# Nanobody variants against a peptidase YpeB-like protein

The target is a peptidase YpeB-like protein from an unclassified Methylosinus.

Target sequence, possibly a single domain: MGAGDAFAVEERLRREDHDVARAALERGEILPLEKILARVRESVRGDVVGVELERDRGAWIYEIKIIGPGSAMIEARVDAQTGKIVRRGD

Starting nanobody, numbered sequentially along the chain: QVQLQESGGGLVQPGGSLRLSCAASGSLSSDAPLGWYRQAPGKQRELVAAITGDGRAAYADSVKGRFTISRDNAKNTVYLQMNSLKPEDTAVYYCTAFDLDDLRRYWGQGTQVTVSS

Co-folded model of the target and the binder:
Amino acid sequence: MGAGDAFAVEERLRREDHDVARAALERGEILPLEKILARVRESVRGDVVGVELERDRGAWIYEIKIIGPGSAMIEARVDAQTGKIVRRGD
Amino acid sequence: QVQLQESGGGLVQPGGSLRLSCAASGSLSSDAPLGWYRQAPGKQRELVAAITGDGRAAYADSVKGRFTISRDNAKNTVYLQMNSLKPEDTAVYYCTAFDLDDLRRYWGQGTQVTVSS
Repeated sequence: MGAGDAFAVEERLRREDHDVARAALERGEILPLEKILARVRESVRGDVVGVELERDRGAWIYEIKIIGPGSAMIEARVDAQTGKIVRRGD
Repeated sequence: QVQLQESGGGLVQPGGSLRLSCAASGSLSSDAPLGWYRQAPGKQRELVAAITGDGRAAYADSVKGRFTISRDNAKNTVYLQMNSLKPEDTAVYYCTAFDLDDLRRYWGQGTQVTVSS
């Protein structure tokens, strides 16, 4: 069993998480990304360069990567159901 | 529809260098933010570097000073120059793009980088 086999399994599982997230959006269980990004822009200055949706202890969390002033890498975590920005360490 | 194709991975000795490339095809805006993530076996995928459409770059602490991200907007291509490579840099490196017009995230299939003596 090579490293490539382990990567293929992990990639497939992440793709399945994306399908679950899409279904959650369609059922109204999480907010659309457009609303999430609008909320983040009110609180964090910078350019969004990446977004991930992840499951953390039964909750959906948007992890948003931002390049801020001075080329600082900022990570904003947002509760996908409420739109609230959460702090590191929840 | 956007497709991302990585290249440039391989086996290299500690202290060596590699240059990764990722060509984007399809309807991706030339201003789209681009980036690189990596995932080592048994570990979570982590952001390595990201670059805005106008060339502002940021890096994970673990690679600052050793890795440089750049882009060629005419070719819709992003690069990762990896210097002073260490065994802990061993991972699959994934190219990613974020389309600001439709808020979609795209991923490449990854390229293996192995740093081993």

All structures and outcomes here are computed predictions, not measurements.

## 1. Ile51→Pro and Leu100→Ile

In the starting design, CDR2's Ile51 grazes target Ile67, and CDR3's Leu100 grazes target Val48. The variant comes out far behind in the prediction and has no reliable placement. Neither original contact is substantial, so proline may be distorting the CDR2 backbone.

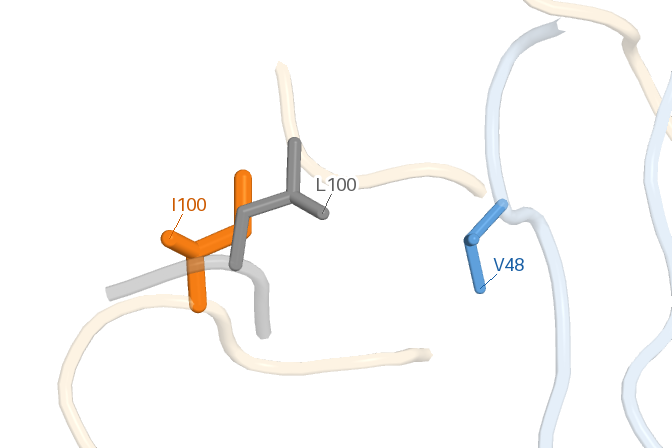
Leu100→Ile near target Val48, overlaid on the earlier pose, with the old side chain gray, the new one orange and the target blue. The close-ups each come from a single predicted structure, whose polar contacts are dashed; only those that persist from model to model count as bonds in the text.

## 2. Thr52→Ile and Asp102→Thr

Binder Thr52 rests against target Asp47, while Asp102 in CDR3 has no steady partner. Predicted affinity is lower than for the starting design. The model settles on no clear binding geometry, leaving the loss unexplained.

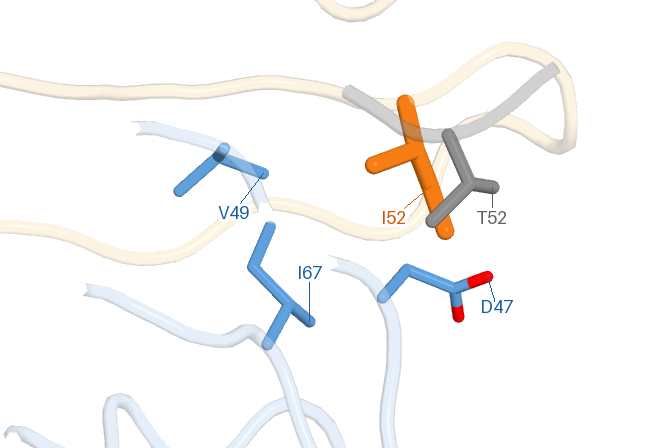
Thr52→Ile with target Asp47, Val49 and Ile67.

## 3. Pro33→Leu and Thr52→Tyr

Pro33 in CDR1 sits against target Val49, and binder Thr52 against target Asp47. This pair underperforms badly in silico, with no dependable pose. Both replacements are larger and may crowd the target strand.

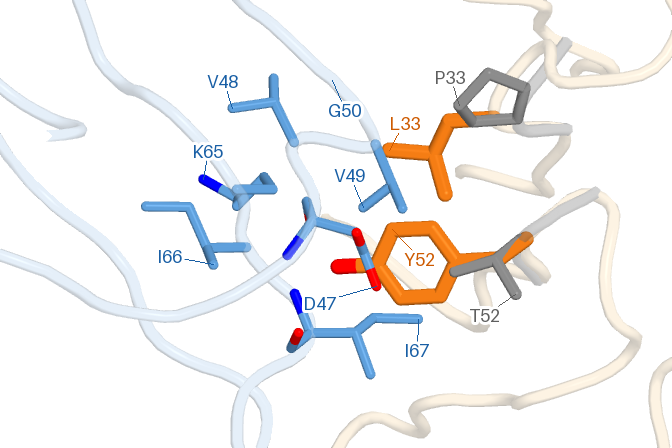
Thr52→Tyr and Pro33→Leu, overlaid on the earlier pose near target Asp47, Val49 and Ile67.

## 4. Pro33→Leu and Ala58→Trp

Binder Pro33 contacts target Val49, and Ala58 in CDR2 lies against target Ile67 and Met73. By the model, the variant is far less likely to bind. Its placement is uncertain. Tryptophan may not fit where a methyl group did, though losing the proline could also be responsible.

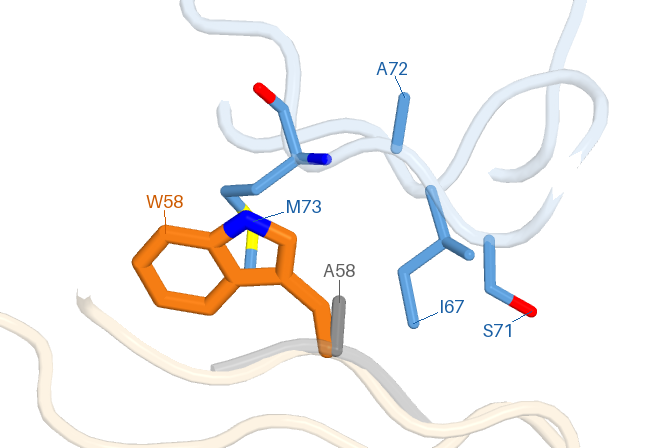
Ala58→Trp, overlaid on the earlier pose near target Ile67, Ser71 and Met73.

## 5. Ala50→Phe and Arg56→Ile

In CDR2, Ala50 touches target Val49, while Arg56 forms a salt bridge with target Asp47 and a hydrogen bond to the backbone of target Gly68. The mutations are predicted to destabilize the complex severely, and no convincing pose emerges. Isoleucine can make neither polar interaction, and the phenyl ring may add crowding.

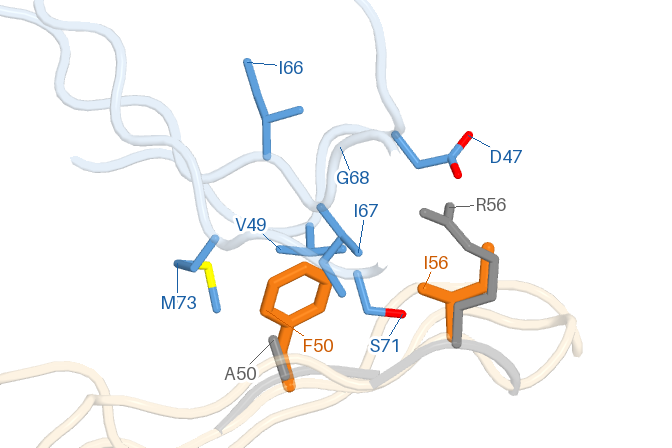
Arg56→Ile and Ala50→Phe, overlaid on the earlier pose near target Asp47, Val49 and Gly68.

## 6. Ile51→His and Arg56→Val

Binder Ile51 only brushes target Ile67, whereas Arg56 links to target Asp47 and Gly68. Predicted affinity falls sharply, and the binding mode is unresolved. A short, neutral valine probably leaves both of arginine's partners unsatisfied, while histidine may disturb the nanobody's own packing.

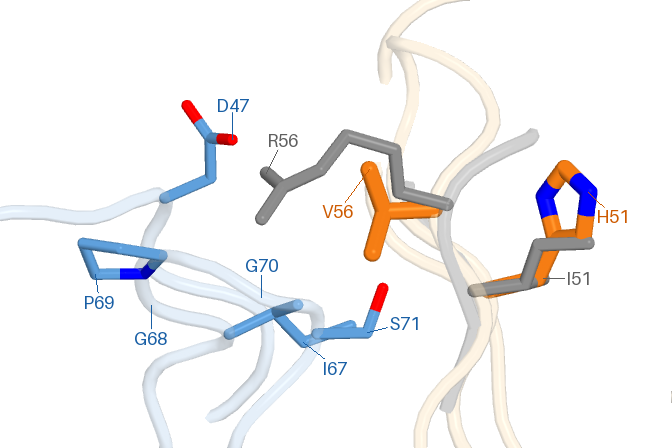
Arg56→Val and Ile51→His, overlaid on the earlier pose near target Asp47, Ile67 and Gly68.

## 7. Arg56→Asn and Phe98→Tyr

Binder Arg56 pairs with target Asp47, and Phe98 in CDR3 covers target Val48, Val49 and Val51. The variant comes out behind in the prediction, without a trustworthy pose. Asparagine lacks arginine's charge and reach, and tyrosine's hydroxyl may sit poorly among the valines.

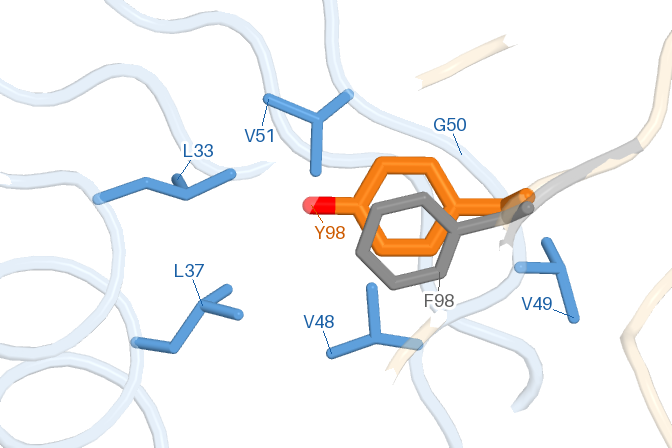
Phe98→Tyr, overlaid on the earlier pose near target Val48, Val49 and Val51.

## 8. Pro33→Met and Tyr59→Asp

Binder Pro33 meets target Val49, and Tyr59 in CDR2 lightly touches target Met73. In silico, the variant greatly underperforms the starting design and cannot be placed reliably. Flexible methionine may loosen a loop that proline holds in shape, and aspartate would bring charge near a nonpolar side chain.

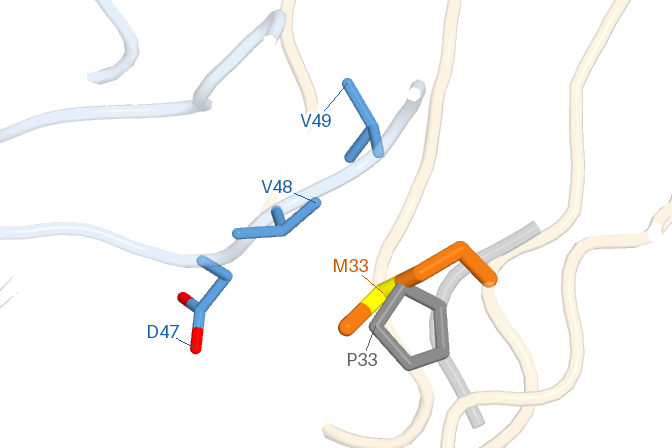
Pro33→Met with target Asp47, Val48 and Val49.

## 9. Arg56→Leu, Phe98→Ile and Leu103→Asp

Binder Arg56 engages target Asp47 and Gly68, Phe98 covers the target's valines, and Leu103 in CDR3 leans on the target's helical Leu33 and Leu37. The model finds binding far less likely and offers no firm pose. Plausible costs include a lost salt bridge, less hydrophobic coverage and a carboxylate facing leucines.

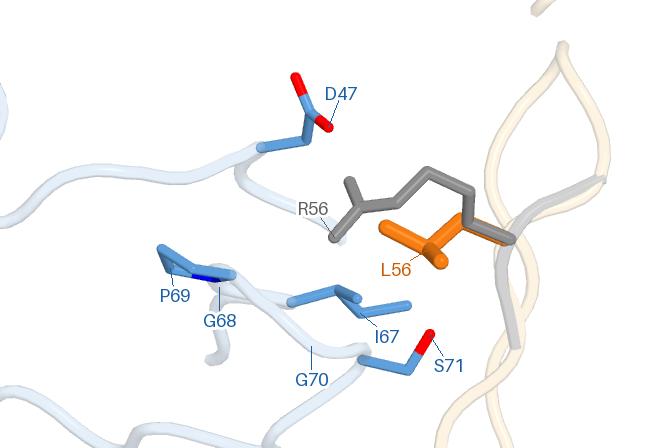
Arg56→Leu, overlaid on the earlier pose near target Asp47, Ile67 and Gly68.

## 10. Pro33→Thr and Thr52→Gly

Binder Pro33 and Thr52 contact target Val49 and Asp47, respectively. Predicted affinity is much lower, so the starting design remains the current lead. No pose is well defined. Neither mutation adds much bulk, suggesting that greater loop flexibility or lost packing can also be costly.

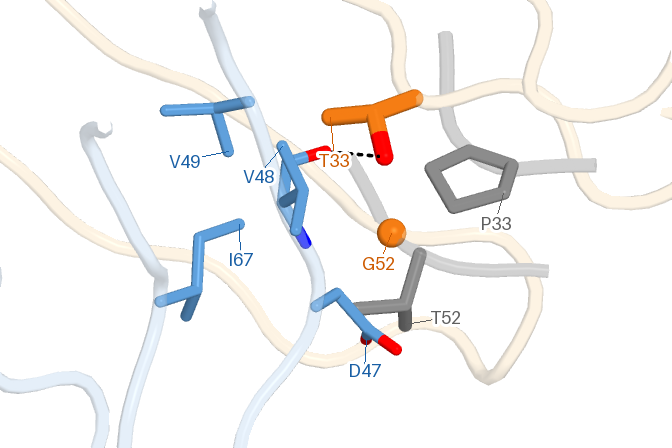
Pro33→Thr and Thr52→Gly with target Asp47, Val49 and Ile67.

## 11. Thr52→Ile, Ala58→Gly and Asp102→Thr

Binder Thr52 touches target Asp47, Ala58 rests on target Ile67 and Met73, and Asp102 has no lasting contact. This variant comes out ahead in the prediction and becomes the current lead.

The nanobody shifts, with Ile52 still against target Asp47 and Gly58 only skimming the surface. Binder Tyr59 now packs against target Ser71 and forms backbone-to-backbone hydrogen bonds with Ser71 and Met73. Framework Arg45 loses its salt bridge to target Glu52, and binder Arg56 its bond to target Gly68.

Only Ala58→Gly separates this from variant 2, so glycine makes the difference in this background, perhaps by letting the two backbones approach.

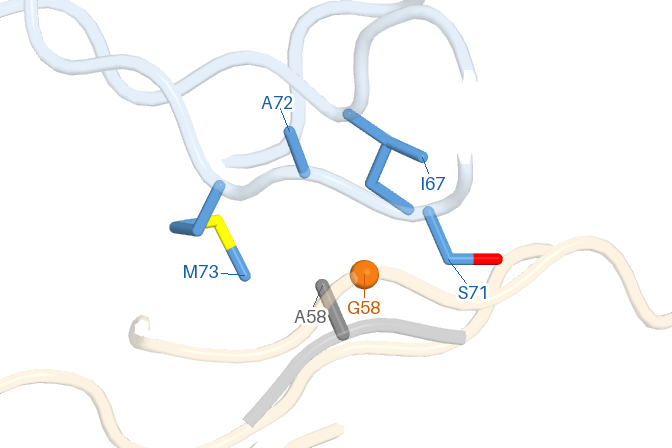
Ala58→Gly with target Ile67, Ser71 and Met73.

## 12. Pro33→Asn and Phe98→Ile

In the current lead, Pro33 touches target Val49, and Phe98 spans target Val49, Gly50 and Val51. The pair is predicted to destabilize the complex greatly, leaving its geometry uncertain. A polar amide and a branched side chain probably cover this nonpolar strand less well than the two rings.

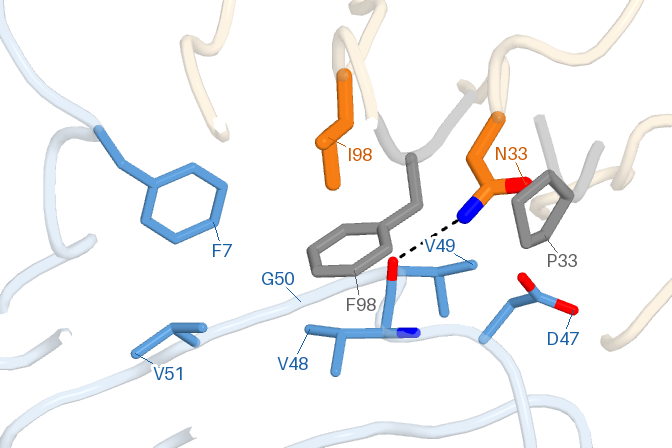
Phe98→Ile and Pro33→Asn with target Val49, Gly50 and Val51.

## 13. Asp54→Ser and Arg105→Gln

Asp54 in CDR2 has no steady contact, while Arg105 in CDR3 bonds to the backbone of target Val49 and forms a salt bridge with target Glu52. The variant outperforms the current lead in silico, and both mutations are carried forward.

Gln105 hydrogen-bonds to the backbone of target Val51, and Ser54 remains without a partner. Binder Arg56 now lies against target Ile67 and bonds to the backbones of Ile67 and Gly68. Binder Tyr59 gives up its packing on target Ser71 and its bond to Met73. The gain may reflect a better-seated Arg56, but cannot be assigned to either mutation alone.

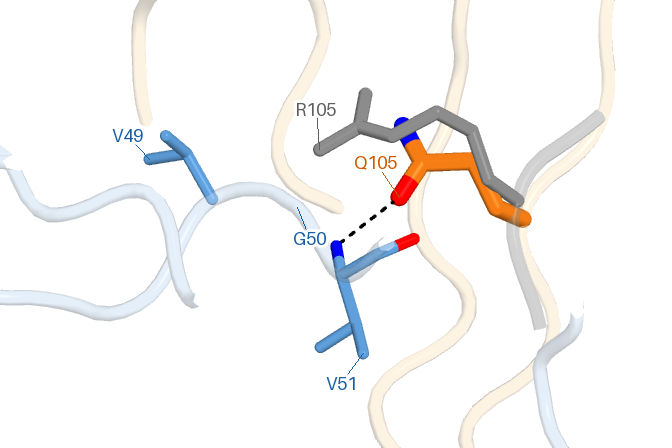
Arg105→Gln near target Val49, Gly50 and Val51, with the old binder overlaid on the new pose.

## 14. Asp101→Val and Gln105→Asp

Asp101 in CDR3 makes no consistent contact, and binder Gln105 bonds to the backbone of target Val51. Predicted affinity is essentially unchanged, so the current lead stays.

Asp105 forms a salt bridge with target Arg12, which also comes near the like-charged binder Arg45. Binder Tyr59 regains its backbone bond to target Met73, and binder Arg104 meets target Ala8. The gains and costs may simply cancel.

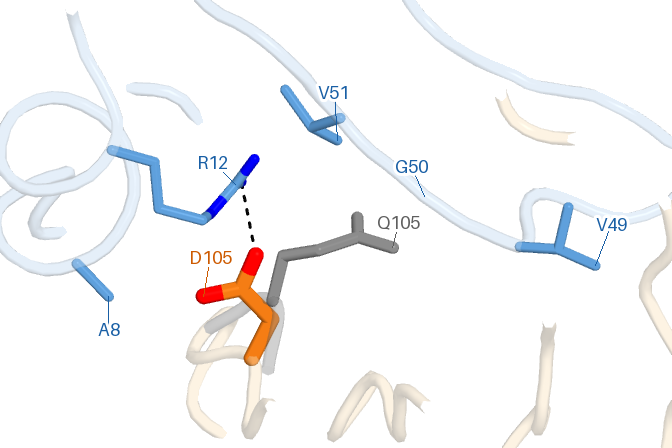
Gln105→Asp with target Ala8, Arg12 and Val51.

## 15. Pro33→Phe, Ala50→Leu and Arg56→Asn

Binder Pro33 touches target Val49, Ala50 touches target Val49 and Ile67, and Arg56 holds target Asp47, Ile67 and Gly68. The prediction puts this variant far behind, with no credible pose. Extra bulk around target Val49 and removal of the salt bridge are both likely contributors.

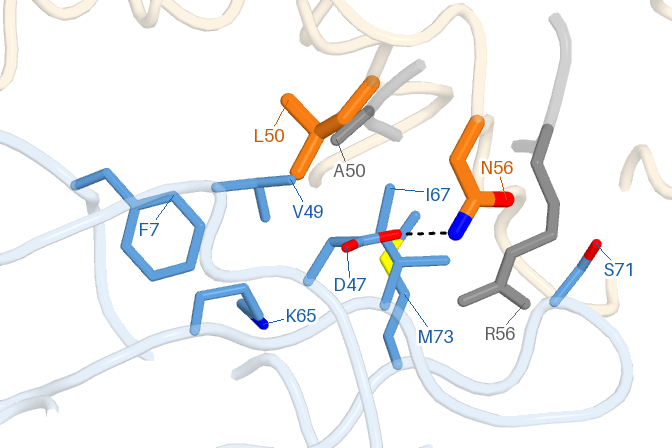
Arg56→Asn and Ala50→Leu with target Asp47, Val49 and Ile67.

## 16. Gly53→Tyr and Gly58→Ala

In CDR2, Gly53 has no stable contact, and Gly58 grazes target Ile67, Ser71 and Met73. The variant is more likely to bind, by the model, and becomes the current lead.

Restored Ala58 packs against target Ile67 and Met73, while the backbones of binder Ala57 and Tyr59 lose their hydrogen bonds to target Ser71. Tyr53 finds no steady partner but might influence loop shape. Since glycine is favored in variant 11, the preference at position 58 may depend on the surrounding sequence, or Tyr53 may supply the gain.

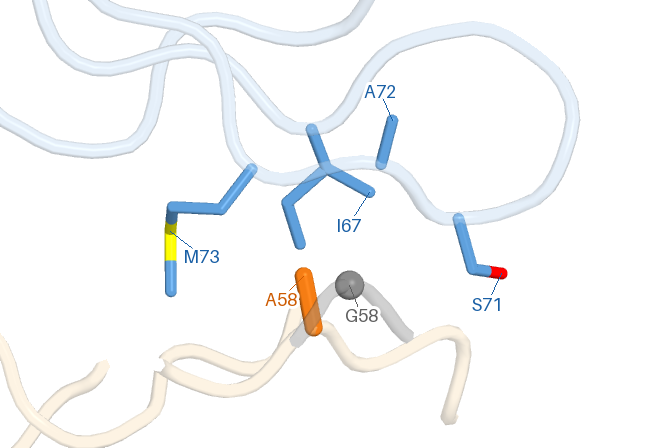
Gly58→Ala with target Ile67, Ser71 and Met73.

## 17. Ala50→Trp, Leu103→Tyr and Arg104→Phe

Binder Ala50 contacts target Val49, Leu103 rests on target Leu33, Glu34 and Leu37, and Arg104 has no regular partner. This combination underperforms by a wide margin in silico.

Trp50 reaches target Val49, Ile67 and Met73, Tyr103 keeps only the target's leucines, and Phe104 stays unengaged. Binder Ala57 regains its bond to target Ser71, but framework Tyr37 loses its hydrogen bond to target Glu52. The larger rings may strain the fit, although the contacts alone do not explain so large a drop.

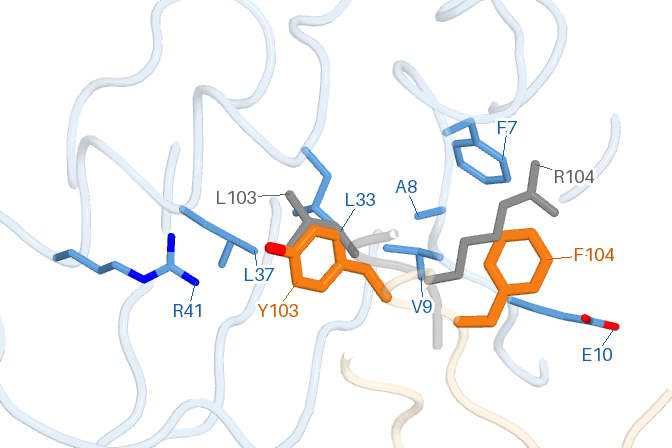
Leu103→Tyr and Arg104→Phe with target Ala8, Val9, Leu33 and Leu37.

## 18. Pro33→Glu, Arg56→Phe and Arg104→Lys

Binder Pro33 lies on target Val49, Arg56 engages target Asp47, Ile67 and Gly68, and Arg104 lacks a steady contact. Predicted affinity is far lower, and the nanobody's position is unclear. Adding negative charge near target Asp47 while removing its positive partner is probably unfavorable.

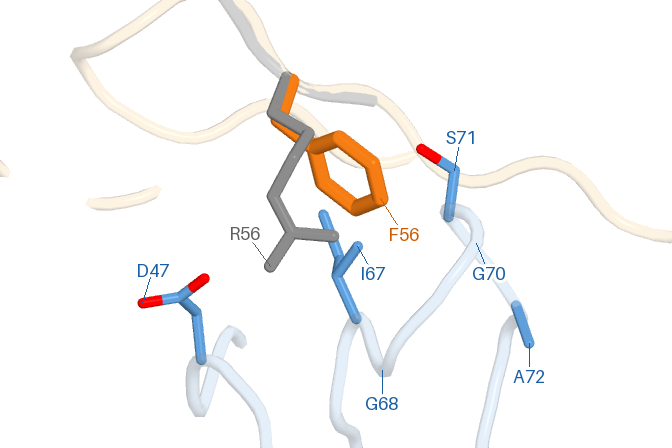
Arg56→Phe, overlaid on the earlier pose near target Asp47, Ile67 and Gly68.

## 19. Ile52→Leu and Arg104→Lys

Binder Ile52 sits against target Asp47, and Arg104 has no persistent partner. The variant comes out about level in the prediction and is not kept.

The pose moves, and Leu52 touches target Ile67 as well as Asp47. Binder Arg56 loses its packing and hydrogen bond with that same Ile67, suggesting an even trade.

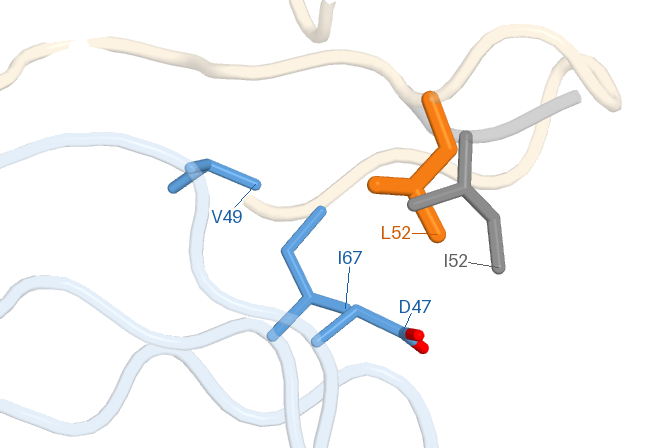
Ile52→Leu with target Asp47, Val49 and Ile67.

## The final design

Variant 16 is the best overall, carrying Thr52→Ile, Gly53→Tyr, Asp54→Ser, Asp102→Thr and Arg105→Gln. It comes out far ahead of the starting design in the prediction, and its interface is modelled with moderate confidence.

Final sequence: QVQLQESGGGLVQPGGSLRLSCAASGSLSSDAPLGWYRQAPGKQRELVAAIIYSGRAAYADSVKGRFTISRDNAKNTVYLQMNSLKPEDTAVYYCTAFDLDTLRQYWGQGTQVTVSS

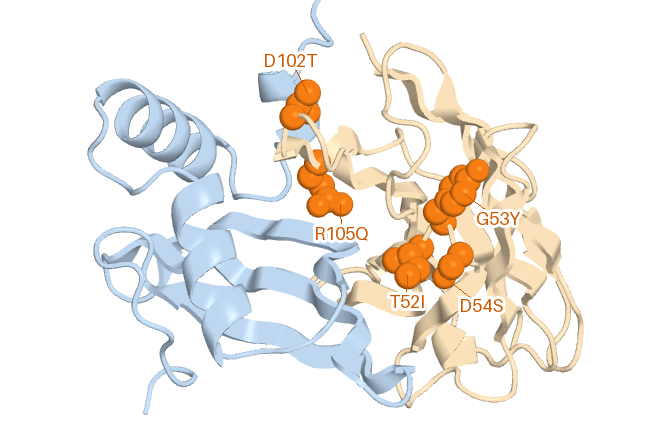
The final complex, with the target pale blue, the binder pale orange and side chains that differ from the start as orange spheres.

## What this target wants from a binder

The predictions favor close nonpolar coverage of the target strand from Val48 to Val51, supplied by the binder's rigid Pro33, small Ala50 and aromatic Phe98. Binder Leu103 extends that coverage to target Leu33 and Leu37. They also favor a long, positive Arg56 that reaches target Asp47 and the backbone of Ile67 and Gly68. Every variant altering one of these binder residues falls behind, though always with other mutations present.

Binder position 58, facing target Ile67 and Met73, does best small, as alanine or glycine depending on context. Position 52 can accommodate isoleucine or leucine. Position 105 suits a polar side chain, either glutamine bonding to the target backbone or aspartate pairing with target Arg12. Framework Tyr37, Arg45, Leu47 and Trp107 also contact the target, but their preferences are untested.

The predictions argue against replacing binder Pro33, Arg56 or Phe98, adding bulk at positions 50 or 58, or putting charge against the target's helical leucines. They favor compact side chains over its hydrophobic strands, with polar groups placed to meet its charges and exposed backbone.